# Side-chain swaps in an antibody against a Vibrio MPN domain

We began with an antibody Fv that sat across two helical stretches of its target, the MPN domain of the UPF0758 protein VV1_0825 from Vibrio vulnificus. Every structure and binding effect here was computed, not measured.

The target: ALTSPQHTKLYLSSMLRDRHREAFYVLFLDNQNRVIKDEVMFEGTIDAASVYPREVVKRALHYNAAALILAHNHPSGVAEPSQADRRITRRLSDALGLVDIRVLDHFVVGDGEVVSFAERGWI

The starting design, numbered sequentially along each chain: VH: QVQLVQSGAEVKKPGASVKVSCKGSGYDFEISLIHWVRQAPGQRLEWIGEIMVIADYPKYNQKFKGRVTLTVDISASTAYMELSSLRSEDTAVYYCARTGPKLGKALDIWGQGTLVTVSS VL: DVVMTQSPLSLPVTPGEPASISCRSSQSVVEYNGINPLNWYLQKPGQSPQLLIYGASNRYSGVPDRFSGSGSGTDFTLKISRVEAEDVGVYYCMQSLQTPFTFGQGTKVEIK

Structure prediction before any mutation:
């Protein structure tokens, strides 16, 4: 189980840091914040045109998730989130909120650093 | 500016079907729930069902299950309600209405209503 | 189905006086985070319903502050502190806790 933001950062860094391409990763959680399923949902340059909120919403409904954690890596090593990252996060939060599924955080994984949207107050 | 515009009044015979359209504008149509509610003359409002637009995922009042179909065309920003095997008691004004984010499924924007009359 | 019962069903009022409408549910209307999915609508003559109150007590954007909602559990109240001529119409409560969503019978408010 994911017990802290720091534990989550370490887990996601181990999964994403060394990838050669950007990957958009989703952790689907139950009401007790246990991971039901985790998967890479999209690969390649991550932006508004390459991340499909409809598919994330459908997958969350399929798994009967209560919450999601989003993550992606920047192969450049720079963990600072882009404006596109912020826009897609808000769009997903709005869509999932219609059916009471929470987006708990979005982590951006760089080389040696992981940035949390929640720690920035963006969520 | 945010609005839902419905198709015009319909007169139908018993046993026929009707399909009412509901076009949304002034907001991100995909990020909404579209509900259908009817009001027969002198009666209370009655919820027919809802569709989660982004997922094309409907839920129905069991009273109407088997006779009602809710669909969306996202590229046209339009939702549809089709009611089949019409009876005289289906005579009503049919409304579409939406729920946007963070409103606890309250119906914040309503269409103007579509009168469907079922008579022999 | 959750049955919503309004009282009174007819409410003649003098302009400038307060009005109070009760809505009772057959089951408790409480959601996980303490938000009551109980909503109030006004249907003015010849018009579509319009949202007044969501979450039992939150005024929707543009709704005058003379409208207020309160209550929890099974008992909810809509109050109009000073009724104006434009407030005439039928008021409905609706629960949005569970499908099918259900409305009260309506309360017809009219000027006497």
């Amino acid at each position: 189980a994911l017990t802290s933001p720091q534990h989550t950062k370490l887990y996601l860094s181990s999964m994403l840091r060394d990838r050669h391409r950007e990957a958009f990763y989703v952790l689907f959680l139950d009401n007790q914040n246990r991971v039901i399923k985790d998967e890479v949902m999209f690969e390649g340059t991550i932006d508004a045109a390459s991340v499909y909120p409809r598919e994330v919403v459908k997958r969350a409904l399929h798994y009967n998730a209560a919450a999601l954690i989003l993550a992606h890596n920047h192969p450049s090593g720079v963990a600072e989130p882009s404006q596109a990252d912020r826009r897609i996060t808000r769009r997903l939060s709005d869509a999932l909120g219609l059916v009471d599924i929470r987006v708990l955080d979005h982590f951006v994984v760089g080389d040696g650093e992981v940035v949390s949207f929640a720690e920035r107050g963006w969520i | 500016q945010v609005q839902l515009v419905q198709s015009g009044a319909e007169v139908k015979k018993p046993g026929a079907s009707v399909k009412v359209s509901c076009k949304g504008s002034g907001y991100d149509f995909e990020i909404s729930l579209i509900h259908w509610v009817r009001q027969a003359p002198g009666q209370r409002l009655e919820w027919i069902g809802e569709i989660m637009v982004i997922a094309d995922y409907p839920k129905y009042n069991q009273k109407f299950k088997g006779r009602v179909t809710l669909t969306v065309d996202i590229s046209a920003s339009t939702a549809y309600m089709e009611l089949s095997s019409l009876r005289s008691e289906d005579t009503a004004v049919y409304y579409c209405a939406r729920t946007g984010p963070k409103l606890g499924k309250a119906l914040d924007i309503w269409g103007q209503g579509t009168l469907v009359t079922v008579s022999s | 189905d959750v049955v919503m019962t309004q009282s009174p069903l007819s409410l003649p009022v003098t302009p400038g006086e307060p009005a109070s409408i009760s809505c009772r549910s057959s089951q408790s209307v409480v959601e996980y985070n303490g938000i009551n999915p109980l909503n109030w609508y006004l249907q003015k003559p010849g018009q579509s319903p319009q949202l007044l109150i969501y979450g039992a007590s939150n005024r929707y954007s543009g709704v005058p502050d003379r409208f207020s909602g309160s209550g929890s559990g099974t008992d909810f109240t809509l109050k109009i502190s000073r009724v104006e001529a434009e407030d005439v119409g039928v008021y409905y409560c609706m629960q949005s806790l569970q499908t099918p969503f259900t409305f009260g019978q309506g309360t017809k408010v009219e000027i006497k």

In heavy-chain CDR-H1, Asp28 and Glu30 formed salt bridges with target Arg91, Ile31 lay against target Arg91, Asp94 and Ala95, and Leu33 met target Leu98. In CDR-H2, Met52 touched target Val57 and Val99, while Ile54 covered target Pro53, Arg54 and Val57. CDR-H3 rested Pro101 on target Asp94. Light-chain Glu31, in CDR-L1, sat near another negative charge, Asp100 in a target loop.

This was our first template, meaning the best design so far, from which each variant was made and against which it was judged.

## 1. Heavy-chain positions 30, 99 and 100

Heavy-chain Glu30 to Thr, Thr99 to Ile and Gly100 to Pro, placed in the template, shifted predicted binding very unfavorably. Threonine could not replace the glutamate's charge beside target Arg91, and proline may have distorted CDR-H3 where it had grazed target Leu98. No reliable pose emerged to check either idea.

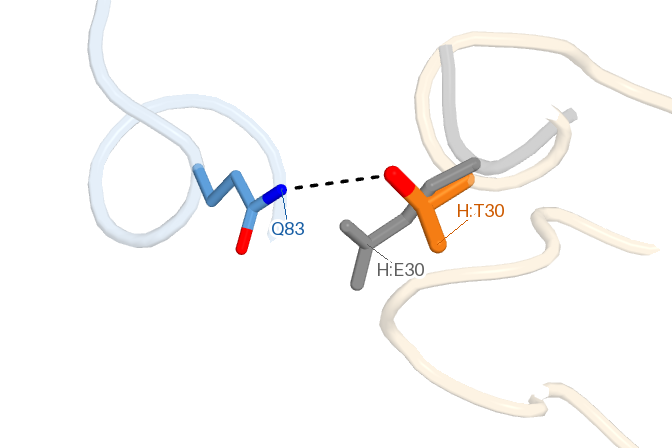
Heavy-chain Glu30 to Thr near target Gln83, with the template overlaid on the new pose, the old side chain gray, the new one orange and the target blue. Dashes in these pictures mark polar contacts in a single prediction; only those that persist from model to model count as bonds in the text.

## 2. Heavy-chain positions 28, 31 and 100

The variant with heavy-chain Asp28 to Glu, Ile31 to Arg and Gly100 to Trp was predicted to bind far worse. Its placement was uncertain. In the template's arrangement, arginine would have brought positive charge toward target Arg91, and tryptophan might have crowded target Leu98.

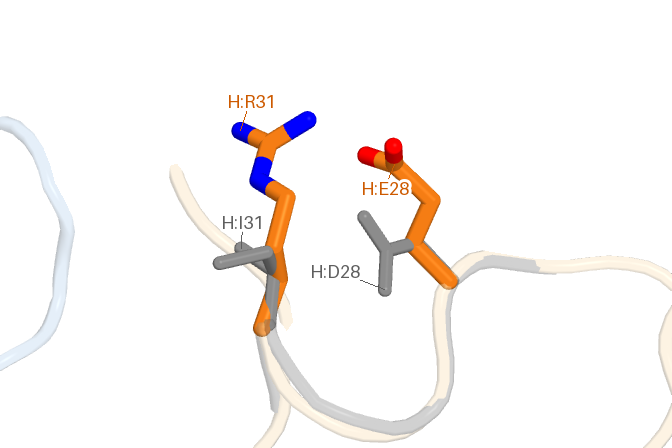
Heavy-chain Ile31 to Arg and Asp28 to Glu, with no target residue close enough to draw.

## 3. Heavy-chain positions 30 and 31

Per the model, binding after heavy-chain Glu30 to Trp and Ile31 to Glu moved steeply downward. The pair removed a charged partner of target Arg91 and a hydrophobic neighbor of target Ala95. Without a trustworthy structure, we could not say what replaced those contacts.

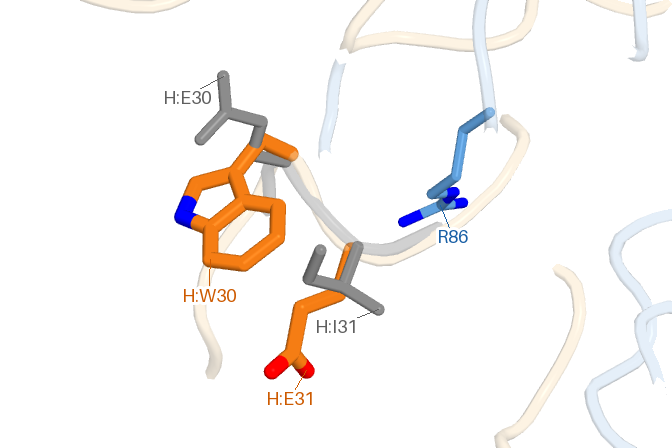
Heavy-chain Ile31 to Glu and Glu30 to Trp, with target Arg86.

## 4. Heavy-chain positions 31 and 54

Heavy-chain Ile31 to Leu with Ile54 to Tyr was flagged for a large drop in predicted affinity. Each isoleucine had rested on a target helix. Leucine branches differently and tyrosine is much larger, so shape may have mattered, although the new contacts were unresolved.

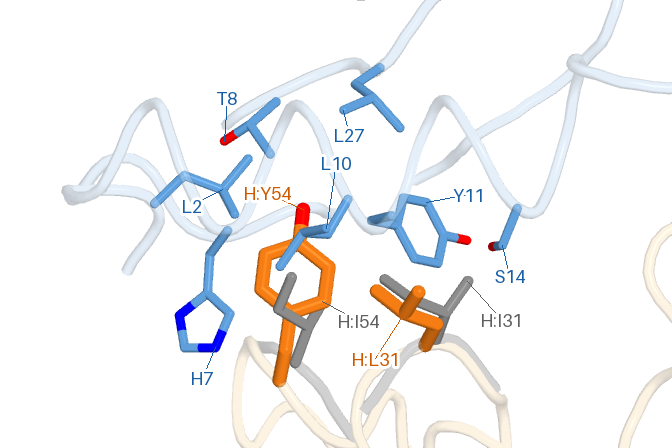
Heavy-chain Ile54 to Tyr and Ile31 to Leu, with target residues including His7, Leu10 and Tyr11.

## 5. Heavy-chain positions 31 and 52

Putting heavy-chain Ile31 to Lys and Met52 to Ile into the template weakened predicted binding sharply. Lysine might have repelled target Arg91, and the shorter isoleucine might have missed target Val57 and Val99. The modelled complex was too uncertain to tell.

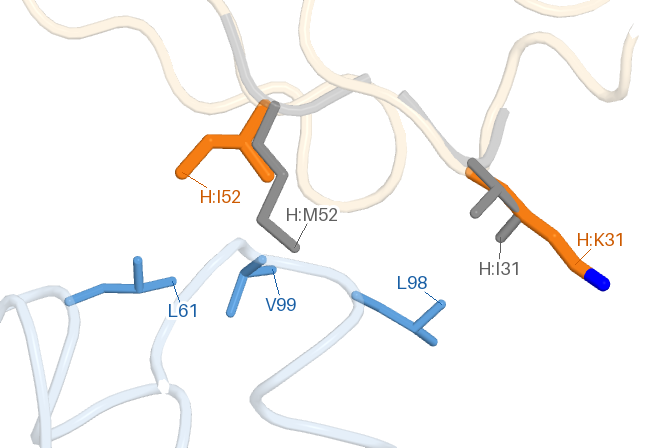
Heavy-chain Met52 to Ile and Ile31 to Lys, with target Leu61, Leu98 and Val99.

## 6. Heavy-chain positions 33 and 99

The heavy-chain Leu33 to Asn and Thr99 to Phe variant was expected to bind much worse. Both original residues had touched target Leu98, the threonine only faintly. Polar asparagine plausibly suited that greasy neighbor poorly, and phenylalanine may have lacked room, but no dependable pose resulted.

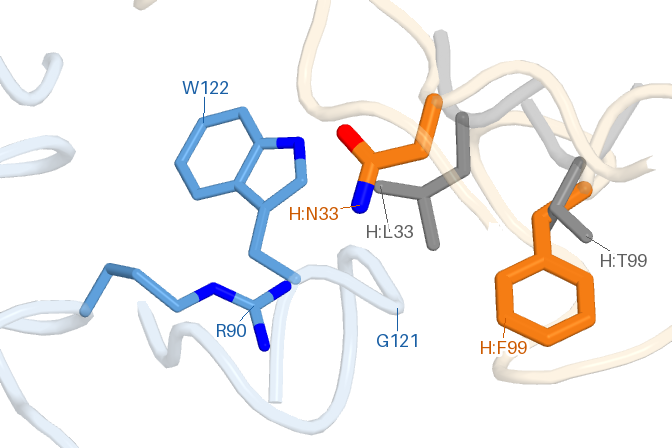
Heavy-chain Leu33 to Asn and Thr99 to Phe, with target Arg90, Gly121 and Trp122.

## 7. Heavy-chain positions 32 and 105

After heavy-chain Ser32 to Trp and Lys105 to Trp, modelled binding fell far below the template's. These CDR-H1 and CDR-H3 positions had only brushed target Leu98. The variant could not be placed reliably, and perhaps those light contacts had left no space for two large rings.

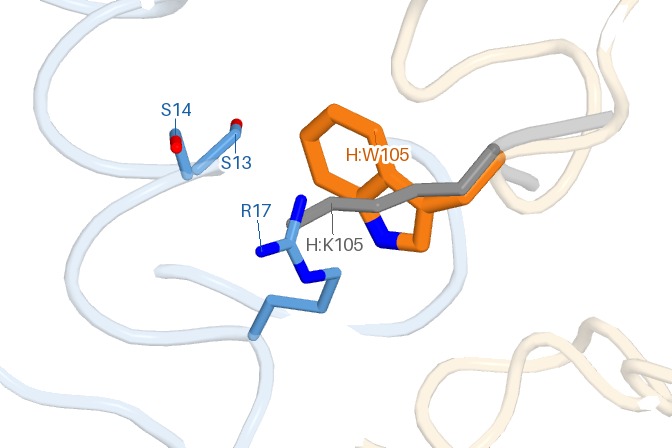
Heavy-chain Lys105 to Trp, with target Ser13, Ser14 and Arg17.

## 8. Heavy-chain positions 52 and 54

For heavy-chain Met52 to Leu with Ile54 to Phe, the verdict on predicted affinity was sharply down. Both positions had met target Val57, and both stayed hydrophobic, so greasiness alone was apparently insufficient. The new geometry was too doubtful to blame either swap.

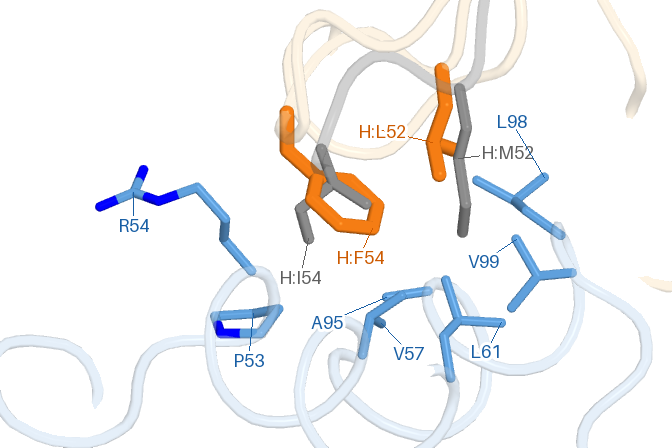
Heavy-chain Ile54 to Phe and Met52 to Leu, with target residues including Pro53, Val57 and Val99.

## 9. Heavy-chain positions 31, 54 and 107

Heavy-chain Ile31 to Lys, Ile54 to Leu and Leu107 to Phe shifted the template's predicted binding strongly for the worse. Both helix-contacting isoleucines were gone again. Leu107, in CDR-H3, had made no consistent target contact, so any effect there may have been indirect. No convincing pose emerged.

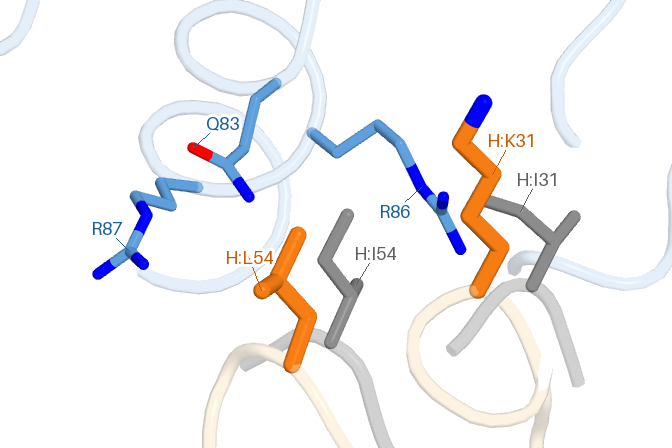
Heavy-chain Ile31 to Lys and Ile54 to Leu, with target Gln83, Arg86 and Arg87.

## 10. Heavy-chain positions 32 and 101

The variant carrying heavy-chain Ser32 to Phe and Pro101 to Lys was computed to bind far worse. Proline had leaned on target Asp94. Lysine could in principle have paired with that acid, but no credible structure supported this. Lost loop rigidity or added bulk near target Leu98 may have hurt.

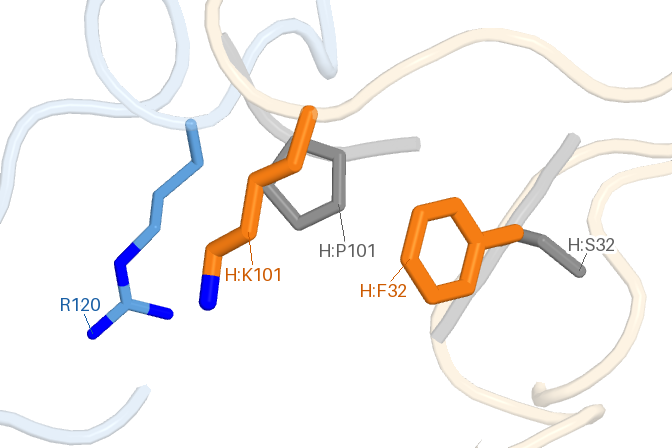
Heavy-chain Pro101 to Lys and Ser32 to Phe, with target Arg120.

## 11. Heavy-chain positions 31 and 55

In the model, heavy-chain Ile31 to Leu and Ala55 to Leu sent binding far downward. The small CDR-H2 alanine had skimmed target Val57, Lys58 and Leu61, where leucine may have been too large. With the pose unsettled, a poorer fit at heavy-chain position 31 was equally possible.

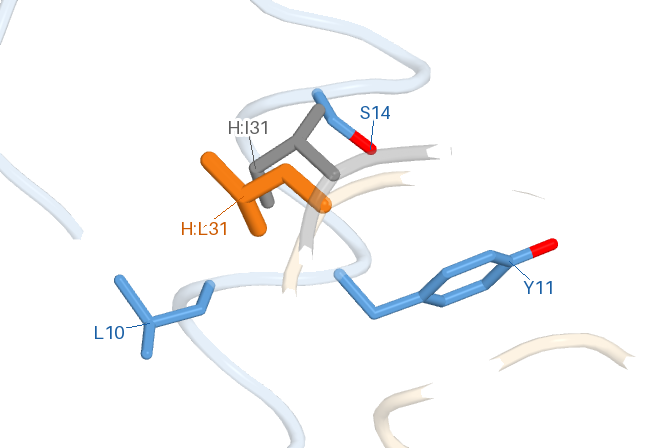
Heavy-chain Ile31 to Leu, with target Leu10, Tyr11 and Ser14.

## 12. Heavy-chain position 52 and light-chain position 37

Heavy-chain Met52 to Leu with light-chain Pro37 to Arg registered a large rise in predicted affinity. The CDR-L1 proline had made no lasting target contact, whereas arginine formed a salt bridge with target Asp100. Heavy-chain Leu52 kept the contact with target Val99 and traded target Val57 for Leu98.

Giving the loop's acid a positive partner was an attractive explanation, though neither swap was tested alone. The same leucine had appeared in variant 8, so its companions evidently mattered. Both swaps entered the template.

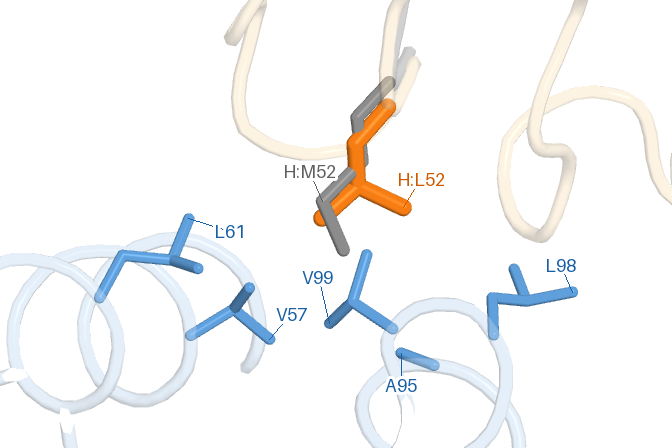
Heavy-chain Met52 to Leu, with target Val57, Leu61, Ala95, Leu98 and Val99.

## 13. Heavy-chain position 56 and light-chain positions 31 and 32

Heavy-chain Asp56 to Glu, with light-chain Glu31 to Phe and Tyr32 to Arg, shifted the template's predicted binding favorably. The CDR-H2 aspartate had lacked a steady partner, but glutamate, one carbon longer, formed a salt bridge with target Arg54.

Light-chain Phe31 lay against target Asp100, presumably relieving the repulsion between two acids. Light-chain Tyr32 had only grazed target Asn31 and Arg102, while arginine hydrogen-bonded to the backbone of target Asp100, despite approaching the positive Arg102. We could not divide the credit, and all three swaps were carried forward.

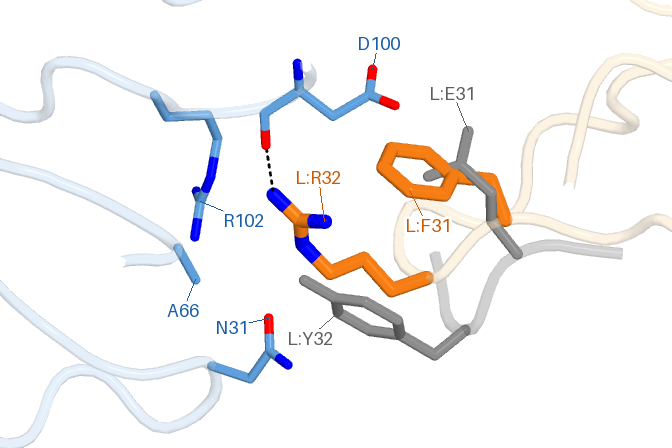
Light-chain Tyr32 to Arg and Glu31 to Phe, with target Asn31, Ala66, Asp100 and Arg102.

## 14. Heavy-chain positions 30 and 100

The heavy-chain Glu30 to Gln and Gly100 to Met variant was predicted to bind slightly better. The local contacts did not explain why: glutamine gave up the salt bridge to target Arg91 for a faint touch, and methionine, like glycine, merely brushed target Leu98.

Elsewhere, heavy-chain Leu33 regained its contact with target Leu98, heavy-chain Ile54 added a backbone hydrogen bond to target Arg54, and light-chain Arg32 settled against target Arg102. A subtle reseating may have offset the lost bridge. This became the template.

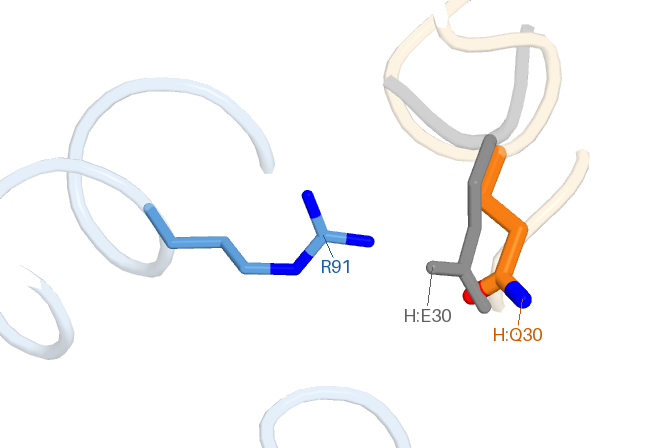
Heavy-chain Glu30 to Gln, with target Arg91.

## 15. Heavy-chain position 33 and light-chain position 32

Computed binding after heavy-chain Leu33 to Trp and light-chain Arg32 to Tyr moved far downward. Tryptophan still lay against target Leu98 and even hydrogen-bonded to its backbone. Tyrosine kept the bond to target Asp100's backbone, shedding both the packing and the like-charge encounter with target Arg102.

But heavy-chain Leu52, Ile54 and Tyr57 lost their contacts with target Val99, Val57 and Leu61, respectively, and heavy-chain Lys102 approached the similarly charged target Arg90. Perhaps the bulky tryptophan levered CDR-H2 away, although the swaps were not separated. The template stayed.

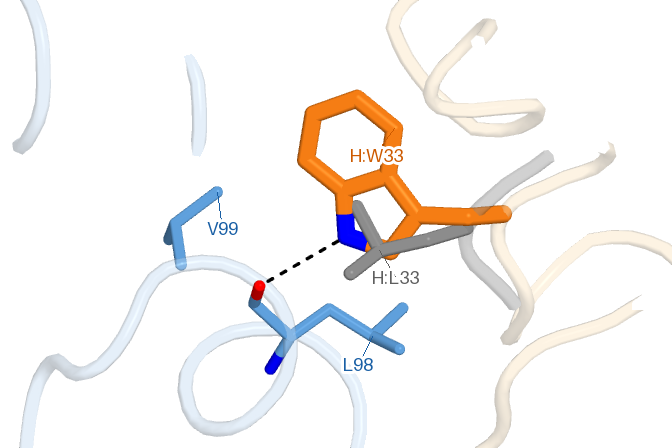
Heavy-chain Leu33 to Trp, with target Leu98 and Val99.

## 16. Heavy-chain positions 31 and 54

Heavy-chain Ile31 to Asp with Ile54 to Met was marked down in predicted affinity. Methionine preserved the contacts with target Pro53, Arg54, Val57 and Ala95, including the backbone hydrogen bond. Aspartate gained a salt bridge to target Arg91 but surrendered the packing across target Arg91, Asp94 and Ala95.

Light-chain Arg32 also lost its bond to target Asp100, and heavy-chain Lys102 again neared target Arg90. One new charge pair apparently did not repay these costs, and neither swap was kept.

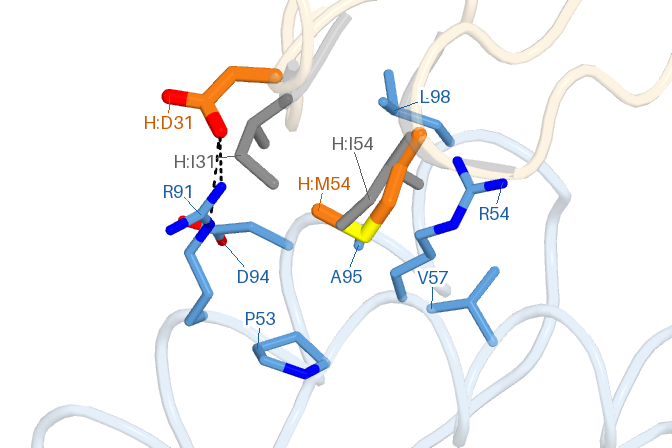
Heavy-chain Ile54 to Met and Ile31 to Asp, with target residues including Arg54, Val57, Arg91 and Ala95.

## The final design and what the target favored

Variant 14 ranked best overall, with predicted binding far better than the start and a confidently modelled interface. It carried heavy-chain Glu30 to Gln, Met52 to Leu, Asp56 to Glu and Gly100 to Met, plus light-chain Glu31 to Phe, Tyr32 to Arg and Pro37 to Arg.

The final design: VH: QVQLVQSGAEVKKPGASVKVSCKGSGYDFQISLIHWVRQAPGQRLEWIGEILVIAEYPKYNQKFKGRVTLTVDISASTAYMELSSLRSEDTAVYYCARTMPKLGKALDIWGQGTLVTVSS VL: DVVMTQSPLSLPVTPGEPASISCRSSQSVVFRNGINRLNWYLQKPGQSPQLLIYGASNRYSGVPDRFSGSGSGTDFTLKISRVEAEDVGVYYCMQSLQTPFTFGQGTKVEIK

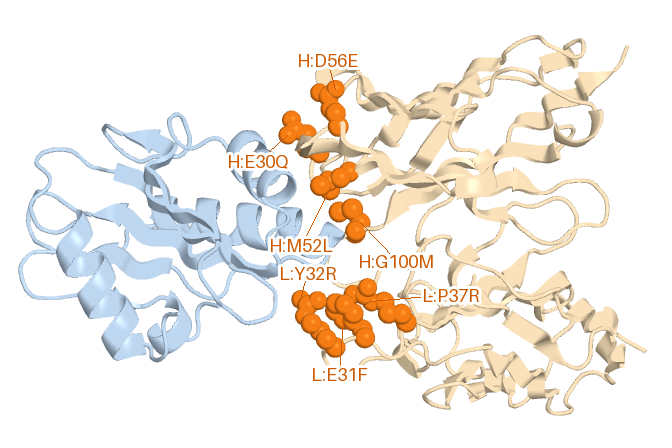
The whole final complex, with the target pale blue, the binder pale orange and side chains that differ from the start as orange spheres.

So what did this target want? The predictions favored a closely fitted hydrophobic center. Heavy-chain Ile31, Leu33, Leu52 and Pro101 covered the target helix from Arg91 to Val99, while heavy-chain Ile54 and Tyr57 covered the stretch from Pro53 to Leu61.

Around that center, they favored complementary charges: heavy-chain Asp28 for target Arg91, heavy-chain Glu56 for target Arg54, and light-chain Arg37 for target Asp100. That loop acid also suited an uncharged ring at light-chain position 31 and a hydrogen-bond donor at 32. A second acid for target Arg91, at heavy-chain position 30, was dispensable.

The cautions all came from combined swaps. Every variant that replaced heavy-chain Ile31, Leu33 or Ile54 lost predicted affinity, even with similar side chains, as did every variant that added a heavy-chain aromatic ring near target Leu98. The predictions favored keeping those aliphatic shapes, avoiding extra rings or charges among them, and pairing the target's charges at the edges.